The target was a bacterial DUF503 domain-containing protein, or possibly one domain of it: MHIAILTVSISLPGCRSLKEKRQRMGGIHERFGRNPAVAVCESGERDRLDASEWTFVVVAQESQKVESLCNEIEERLLRSVDGRVGEMTREWL

The starting binder was a nanobody, numbered here sequentially along its chain: QVQLQESGGGLVQPGGSLRLSCAASGSISSSYLMGWYRQPPGKQREWVATILPKGYTNYADSVKGRFAISRDNAKNTVYLQMNDLKPEDTAVYYCNAYKGGQNSWGQGTQVTVSS

Here is the predicted structure of the unmutated complex.
Amino acid sequence: MHIAILTVSISLPGCRSLKEKRQRMGGIHERFGRNPAVAVCESGERDRLDASEWTFVVVAQESQKVESLCNEIEERLLRSVDGRVGEMTREWL
Amino acid sequence: QVQLQESGGGLVQPGGSLRLSCAASGSISSSYLMGWYRQPPGKQREWVATILPKGYTNYADSVKGRFAISRDNAKNTVYLQMNDLKPEDTAVYYCNAYKGGQNSWGQGTQVTVSS
């Protein structure tokens, strides 16, 4: 069994309300949380309009599967998130 | 694996400017997340700035408006322009390349801001 934690910081320049922040960030949980190998939550910056932090916990029997899922999450975020990625970190447990 | 070498650090007075350079030994591909980190004396390394493959930039709150990250793909180099330097900016600055869970780090360049 292999576990990785992926943490991503995102800035939301020009975000003016919590409603706008939810619209811009709201798909992350639904998009990635449907995979039973992935747990996801907003883990920081929740009180800020112009910043968000998201944490993904990925588990599988094989390390290659964990790596593949983490890479997919990163690529989809870089391609489609409505914000600017600041930092990505990956930690293996 | 990309190899990175920082340069441009030094001693500077408060309010001064420095420009750091990060030369890469391999091609910086469109998939690398390039950035700068710093390690102040006695503290953990902290994120400073990121330049995304598409050219978007992002900054830590403590440097926003004073620092600017940029990239020259023809020279395979990433820069950090540091303006209005403060004693709190004193640190070893590290260039970073991130791709798919893999980090490459330079050896660091010392920046000292002292009156």
């Amino acid at each position: 069994m292999h576990i990785a934690i992926l943490t991503v910081s995102i800035s939301l320049p020009g975000c003016r309300s919590l409603k706008e922040k939810r619209q811009r960030m709201g798909g992350i949980h639904e998009r990635f949380g449907r995979n039973p190998a992935v747990a996801v939550c907003e883990s920081g910056e929740r009180d800020r309009l112009d910043a968000s932090e998201w944490t993904f916990v990925v588990v599988a029997q094989e390390s290659q599967k964990v790596e593949s899922l983490c890479n997919e999450i990163e690529e989809r975020l870089l391609r489609s998130v409505d914000g600017r990625v600041g930092e990505m970190t990956r930690e293996w447990l | 694996q990309v190899q990175l070498q920082e340069s441009g650090g030094g001693l500077v007075q408060p309010g001064g400017s420095l420009r750091l350079s990060c030369a890469a030994s391999g091609s910086i591909s469109s998939s690398y997340l390039m950035g700068w980190y710093r390690q102040p004396p006695g503290k953990q390394r902290e994120w400073v700035a990121t330049i995304l493959p598409k050219g978007y930039t992002n900054y830590a709150d403590s440097v926003k408006g004073r620092f600017a990250i940029s990239r020259d793909n023809a020279k395979n180099t990433v820069y950090l322009q540091m303006n209005d330097l403060k004693p709190e900016d004193t640190a070893v600055y590290y260039c970073n390349a991130y791709k798919g869970g893999q980090n490459s780090w330079g050896q660091g360049t010392q920046v000292t801001v002292s009156s």

The site centred on the target's strand from Arg84 to Arg90, flanked by Ser11 on another strand, Arg48 in a loop, and the helical residues Asn71, Glu74 and Leu78. All the structures and binding effects that follow were predicted by computer, not measured.

At the start, the binder's Trp47, Thr50, Thr57 and Asn58 hydrogen-bonded to the target's backbone at Arg84 and Gly86. Its Tyr37 hydrogen-bonded to Glu87, and its Asp61 formed a salt bridge with Arg48. Leu33, Leu52, Tyr98 and Gly100 completed its side of the interface. Each trial mutated the template, meaning the best design so far.

The first trial, Gly101Leu in CDR3, left predicted binding about the same. The glycine had only grazed the target's Glu74 and Arg90, whereas the leucine lay against Ala4 and Trp92. The nanobody had also changed pose, so these hydrophobic contacts were not simply additions to the old interface. The template kept its glycine.

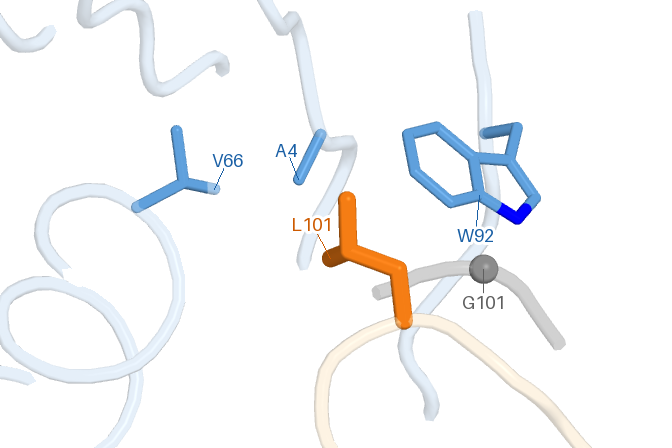
Gly101Leu near the target's Ala4, Val66 and Trp92, with the old binder laid onto the new pose, the old residue gray, the new orange and the target blue. Each close-up shows one of several predicted models, with close polar atoms joined by dashes; the text follows the consensus of the predictions, so the two can differ.

Thr57His, in CDR2, was predicted to bind far worse. The threonine had hydrogen-bonded to the target's Arg84 through its own backbone, and the variant could not be placed with confidence. Histidine has the same backbone atoms, so perhaps the β-branched threonine had helped hold them in position.

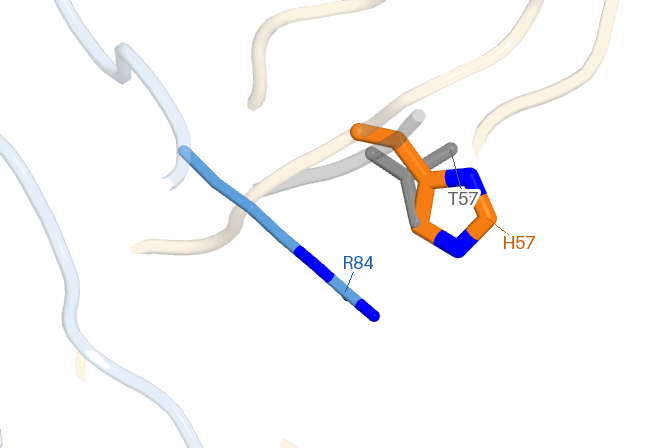
Thr57His laid onto the earlier pose, beside the target's Arg84.

Next door, Tyr56Asp was predicted to improve binding. Neither residue made a stable contact with the target, so the contacts did not explain the gain, although a negative charge might have suited the neighbourhood of the target's Arg84. Asp56 joined the template.

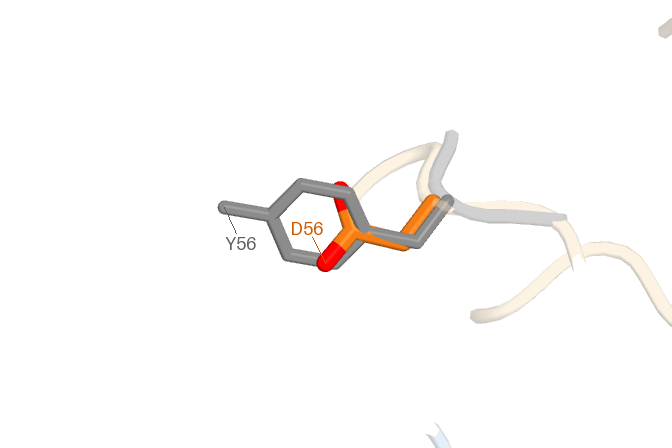
Tyr56Asp, with no target residue close enough to be drawn.

With Gly100Asn, in CDR3, the modelled interface improved. The glycine's backbone hydrogen bond to the target's Arg90 gave way to asparagine resting against Asn71. A small polar side chain plausibly suited this polar part of the helix, and the mutation was carried forward.

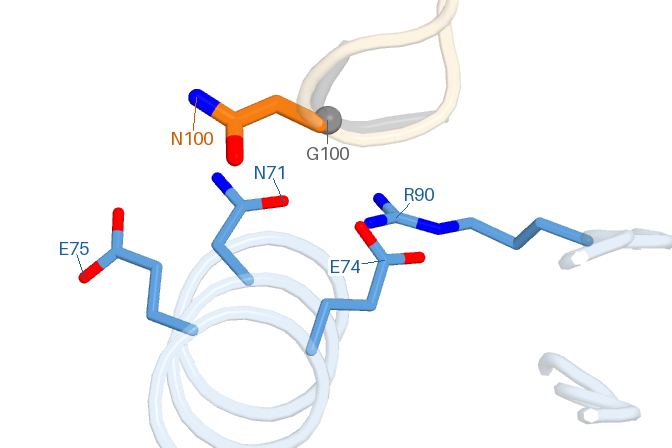
Gly100Asn among the target's Asn71, Glu74, Glu75 and Arg90.

Tyr98Asp, also in CDR3, ranked far lower. The tyrosine had hydrogen-bonded to the target's Glu74 and packed against both Glu74 and Met88. With aspartate, no reliable pose emerged. Removing the ring and putting a negative charge near a glutamate could both have contributed.

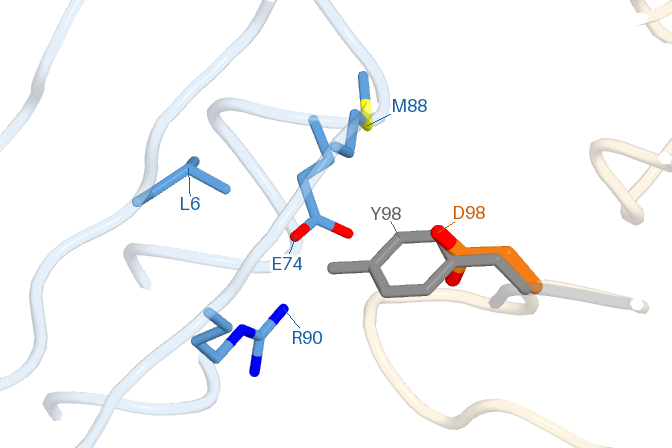
Tyr98Asp laid onto the earlier pose, with the target's Leu6, Glu74, Met88 and Arg90.

Pro53Tyr, in CDR2, was computed to be neutral. Neither residue touched the target consistently, and the binder's neighbouring Leu52 lost its contact with the target's Val85. The ring had found no partner, and proline stayed.

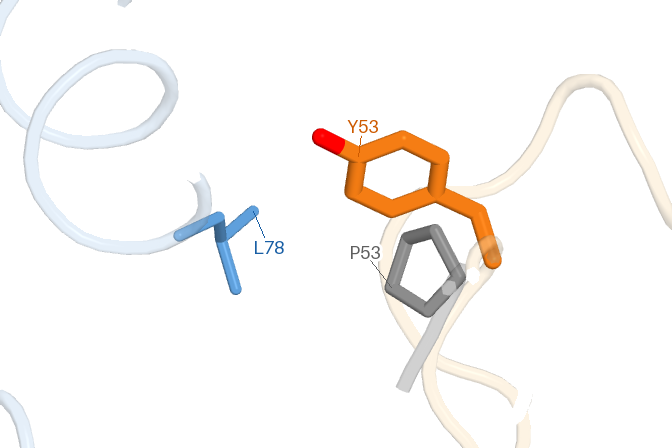
Pro53Tyr near the target's Leu78.

Thr50Ser, in the same loop, ranked level with the template. Like threonine, serine lay against the target's Gly86 and hydrogen-bonded to its backbone. The shared hydroxyl seemed sufficient, with the methyl group adding little. Thr50 was retained.

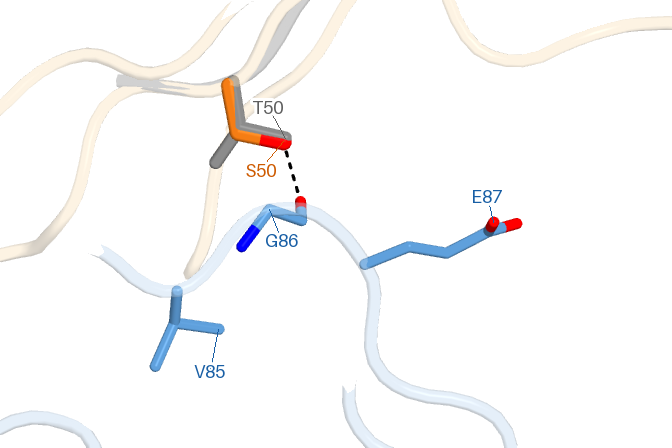
Thr50Ser beside the target's Val85, Gly86 and Glu87.

Asn58Leu, at the end of CDR2, was predicted to impair binding severely. The asparagine had hydrogen-bonded to the target's Ser11 and to the backbone of Arg84, while nestling against Arg84, Val85 and Gly86. Leucine is similar in size but its side chain cannot form hydrogen bonds, which may be why the variant had no dependable pose.

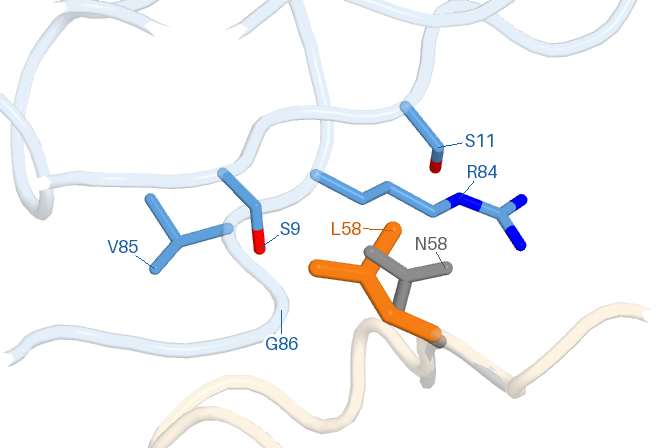
Asn58Leu laid onto the earlier pose, with the target's Ser9, Ser11, Arg84, Val85 and Gly86.

With Leu33Ile, in CDR1, the modelled interface deteriorated sharply. Leucine had packed against the target's Met88, while isoleucine met Leu78 instead. Elsewhere, the binder lost the Trp47 hydrogen bond to Gly86, the Thr57 hydrogen bond to Arg84, and the Leu52 contact with Val85. Branching closer to the backbone apparently unsettled the fit along the strand, even though the residue stayed hydrophobic.

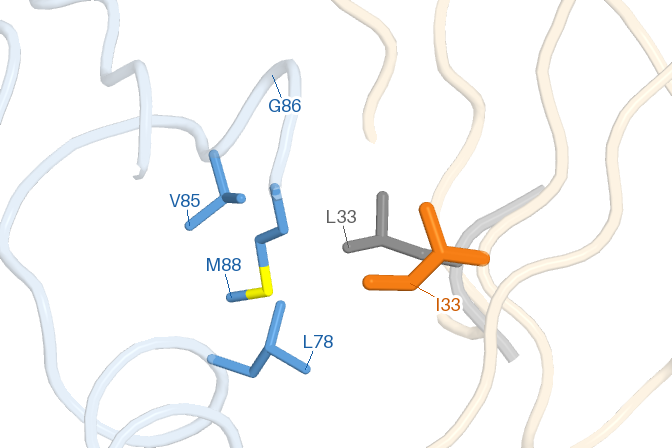
Leu33Ile with the target's Leu78, Val85, Gly86 and Met88.

Gly101Met ranked far lower. The glycine had again just brushed the target's Glu74 and Arg90, and the methionine variant could not be positioned reliably. Together with the shifted pose seen for leucine, this suggested that the existing arrangement did not readily accommodate a large hydrophobic side chain here.

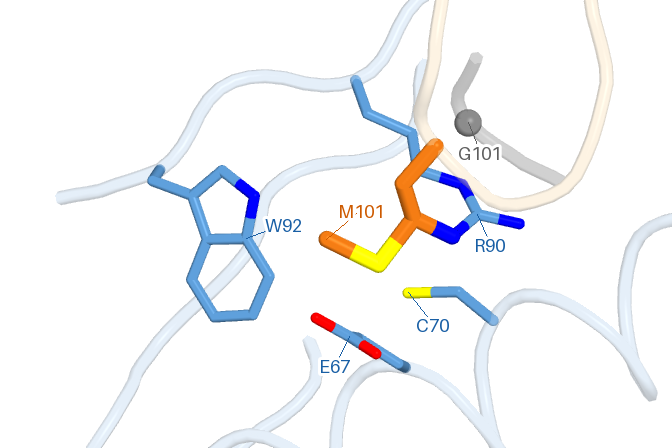
Gly101Met with the target's Glu67, Cys70, Arg90 and Trp92.

Asn58Tyr was computed to be strongly unfavorable. It removed the amide that had linked the target's Ser11 and Arg84, and the resulting pose was uncertain. Tyrosine can form hydrogen bonds, but its hydroxyl sits much farther out. Both replacements at this position pointed to a need for a short polar side chain.

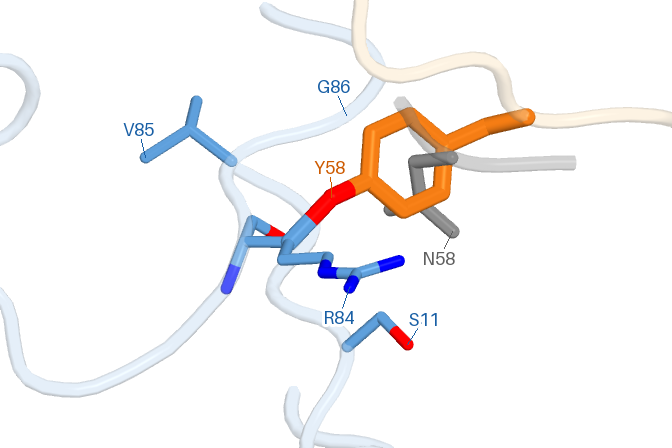
Asn58Tyr beside the target's Ser11, Arg84, Val85 and Gly86.

Leu52Asp, in CDR2, was predicted to bind better. Leucine had packed against the target's Leu78 and Val85, which aspartate scarcely reached, and the binder's Leu33 now gained a contact with Val85. Aspartate is no natural partner for those hydrophobic residues, so the benefit may have been indirect, with a shorter side chain letting its neighbours settle closer. Asp52 entered the template.

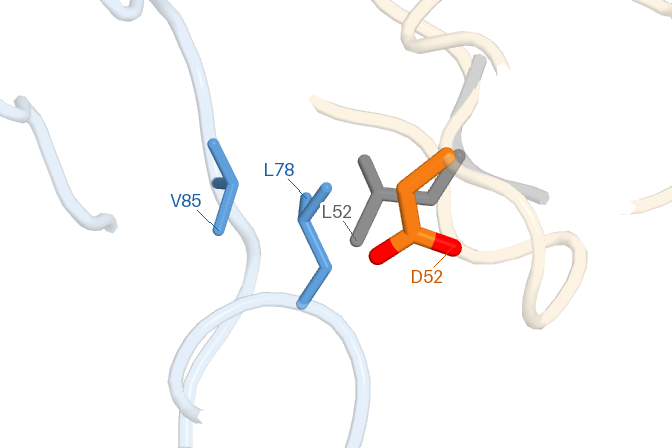
Leu52Asp near the target's Leu78 and Val85.

Asn100Gln made little difference to predicted binding. Glutamine rested on the target's Asn71 as asparagine had, so the longer reach brought no new partner. The template was unchanged.

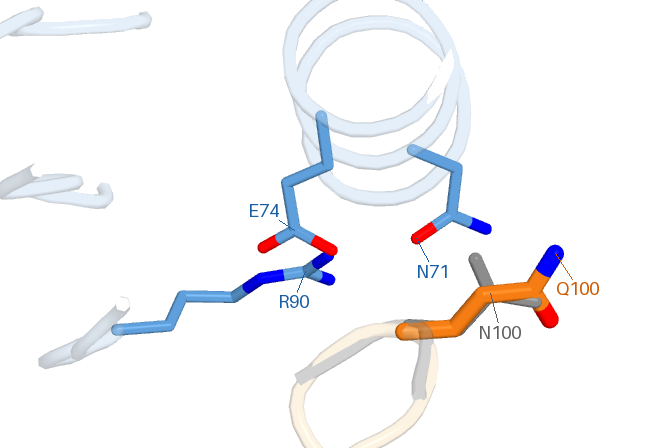
Asn100Gln with the target's Asn71, Glu74 and Arg90.

Asn100Arg ranked about the same as the template. Arginine kept the contact with the target's Asn71 and added a salt bridge to Glu75. Such pairs often gain little when they must compete with water, which may have been the case here. It was not adopted.

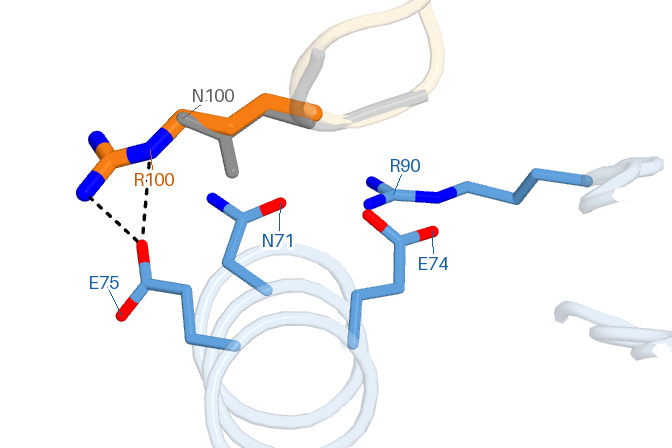
Asn100Arg with the target's Asn71, Glu74, Glu75 and Arg90.

The reversion Asn100Gly was computed to be roughly neutral. The contact with the target's Asn71 disappeared, and the backbone hydrogen bond to Arg90 returned. Asparagine stayed, but its earlier advantage had not reappeared in a template that now carried Asp52. That advantage may have depended on context, or been less secure than it first looked.

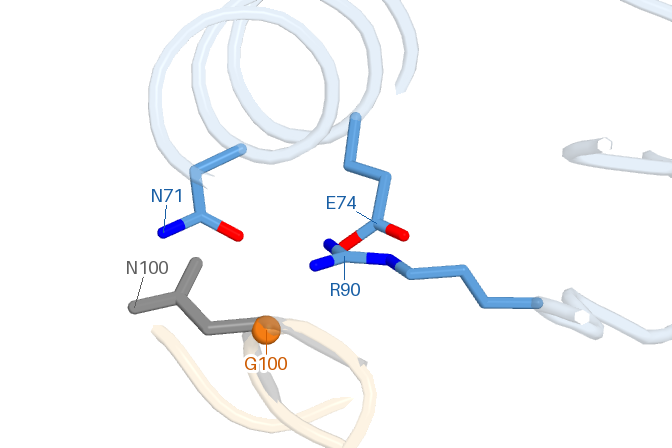
Asn100Gly with the target's Asn71, Glu74 and Arg90.

Asp52Tyr was predicted to bind much worse. Aspartate had only skimmed the target's Leu78 and Val85, and tyrosine left the nanobody without a trustworthy pose. The order of aspartate, then leucine, then tyrosine fitted the idea of limited room, though a role for charge could not be excluded.

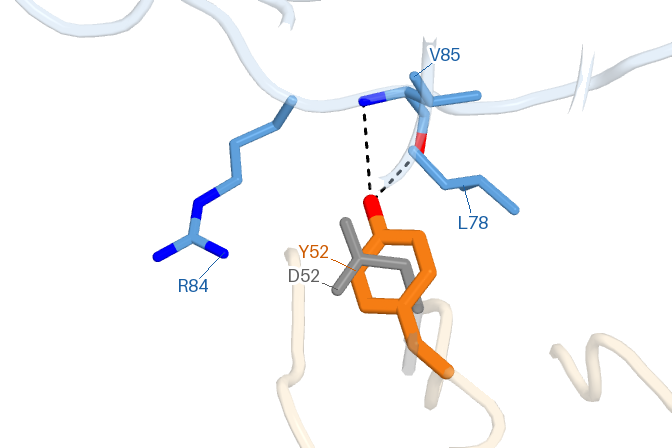
Asp52Tyr near the target's Leu78, Arg84 and Val85.

Leu33Pro was predicted to impair binding. Leucine had been touching the target's Val85 and Met88, whereas proline touched Leu78. The binder's Pro53, which by now rested on Leu78 in the template, lost that contact. Like isoleucine, proline failed to reach Met88, suggesting that leucine's particular shape mattered.

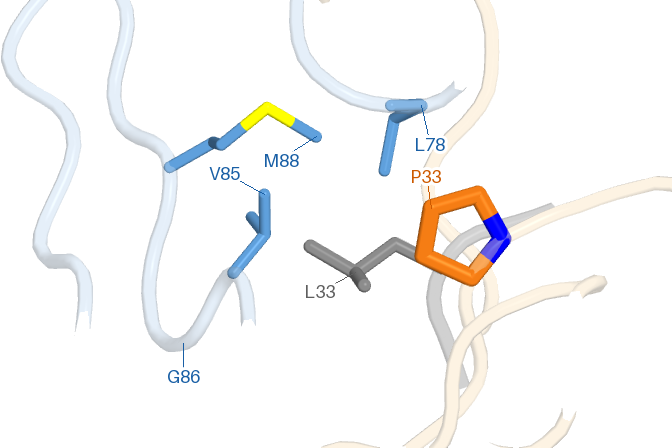
Leu33Pro with the target's Leu78, Val85, Gly86 and Met88.

With Asp56Glu, the modelled interface neither improved nor deteriorated appreciably. In this template Asp56 lay against the target's Arg84, and glutamate did likewise. Either acid seemed to suit that positive neighbour, and aspartate remained.

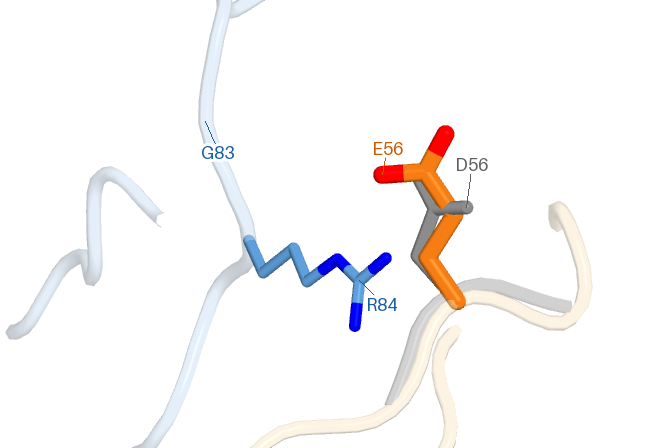
Asp56Glu beside the target's Gly83 and Arg84.

Tyr98Phe ranked about level with the template. Phenylalanine gave up the hydrogen bond to the target's Glu74 but still packed against Glu74 and Met88. The binder's Leu33 lost Met88 and gained Leu78, while new hydrogen bonds joined Thr50 to the backbone of Val85, and the backbone of Gly101 to Glu74. Set beside the aspartate result, this suggested that the ring mattered more than the hydroxyl, although the new contacts may have compensated. Tyr98 was kept.

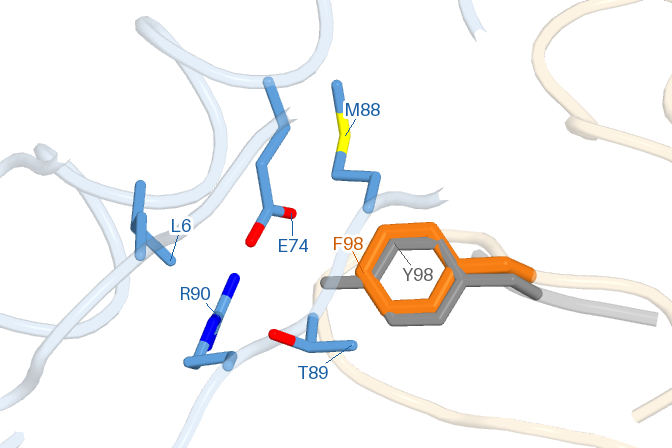
Tyr98Phe with the target's Leu6, Glu74, Met88, Thr89 and Arg90.

The best design overall carried Leu52Asp, Tyr56Asp and Gly100Asn. It was predicted to bind far better than the starting nanobody, with a confidently modelled interface, although its Lys64 sat close to the like charge of the target's Arg48.

Its sequence was: QVQLQESGGGLVQPGGSLRLSCAASGSISSSYLMGWYRQPPGKQREWVATIDPKGDTNYADSVKGRFAISRDNAKNTVYLQMNDLKPEDTAVYYCNAYKNGQNSWGQGTQVTVSS

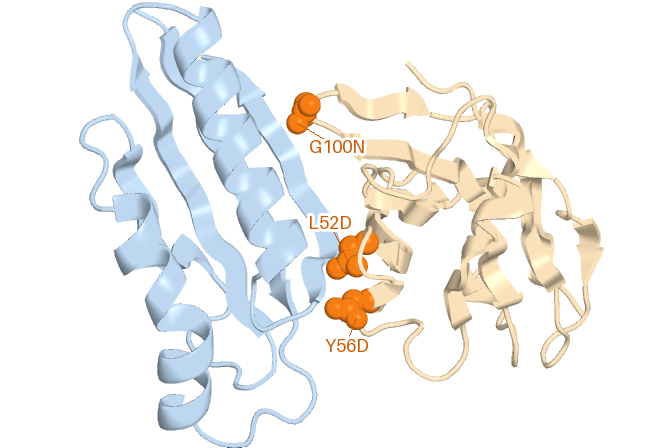
The whole final complex, with the target pale blue, the binder pale orange and the side chains that differ from the start as orange spheres.

So what did this target want from a binder? The predictions favored hydrogen bonds along its strand, supplied by the binder's short amide at Asn58, the backbone of Thr57 and a small hydroxyl side chain at position 50. The framework residues Tyr37, Trp47 and Asp61 contributed contacts too, but were never varied. Around the target's Met88, the predictions favored leucine at binder position 33 and an aromatic ring at 98. They also preferred a small residue, aspartate, at 52 and an acid at 56, near the target's Arg84. Position 100 tolerated glycine and several polar side chains.

The changes to avoid in the binder were bulky residues at 52 and 101, histidine at 57, leucine or tyrosine at 58, isoleucine or proline at 33, and aspartate at 98. In these models, preserving the fit along the target's strand appeared to count for more than adding hydrophobic bulk or another salt bridge.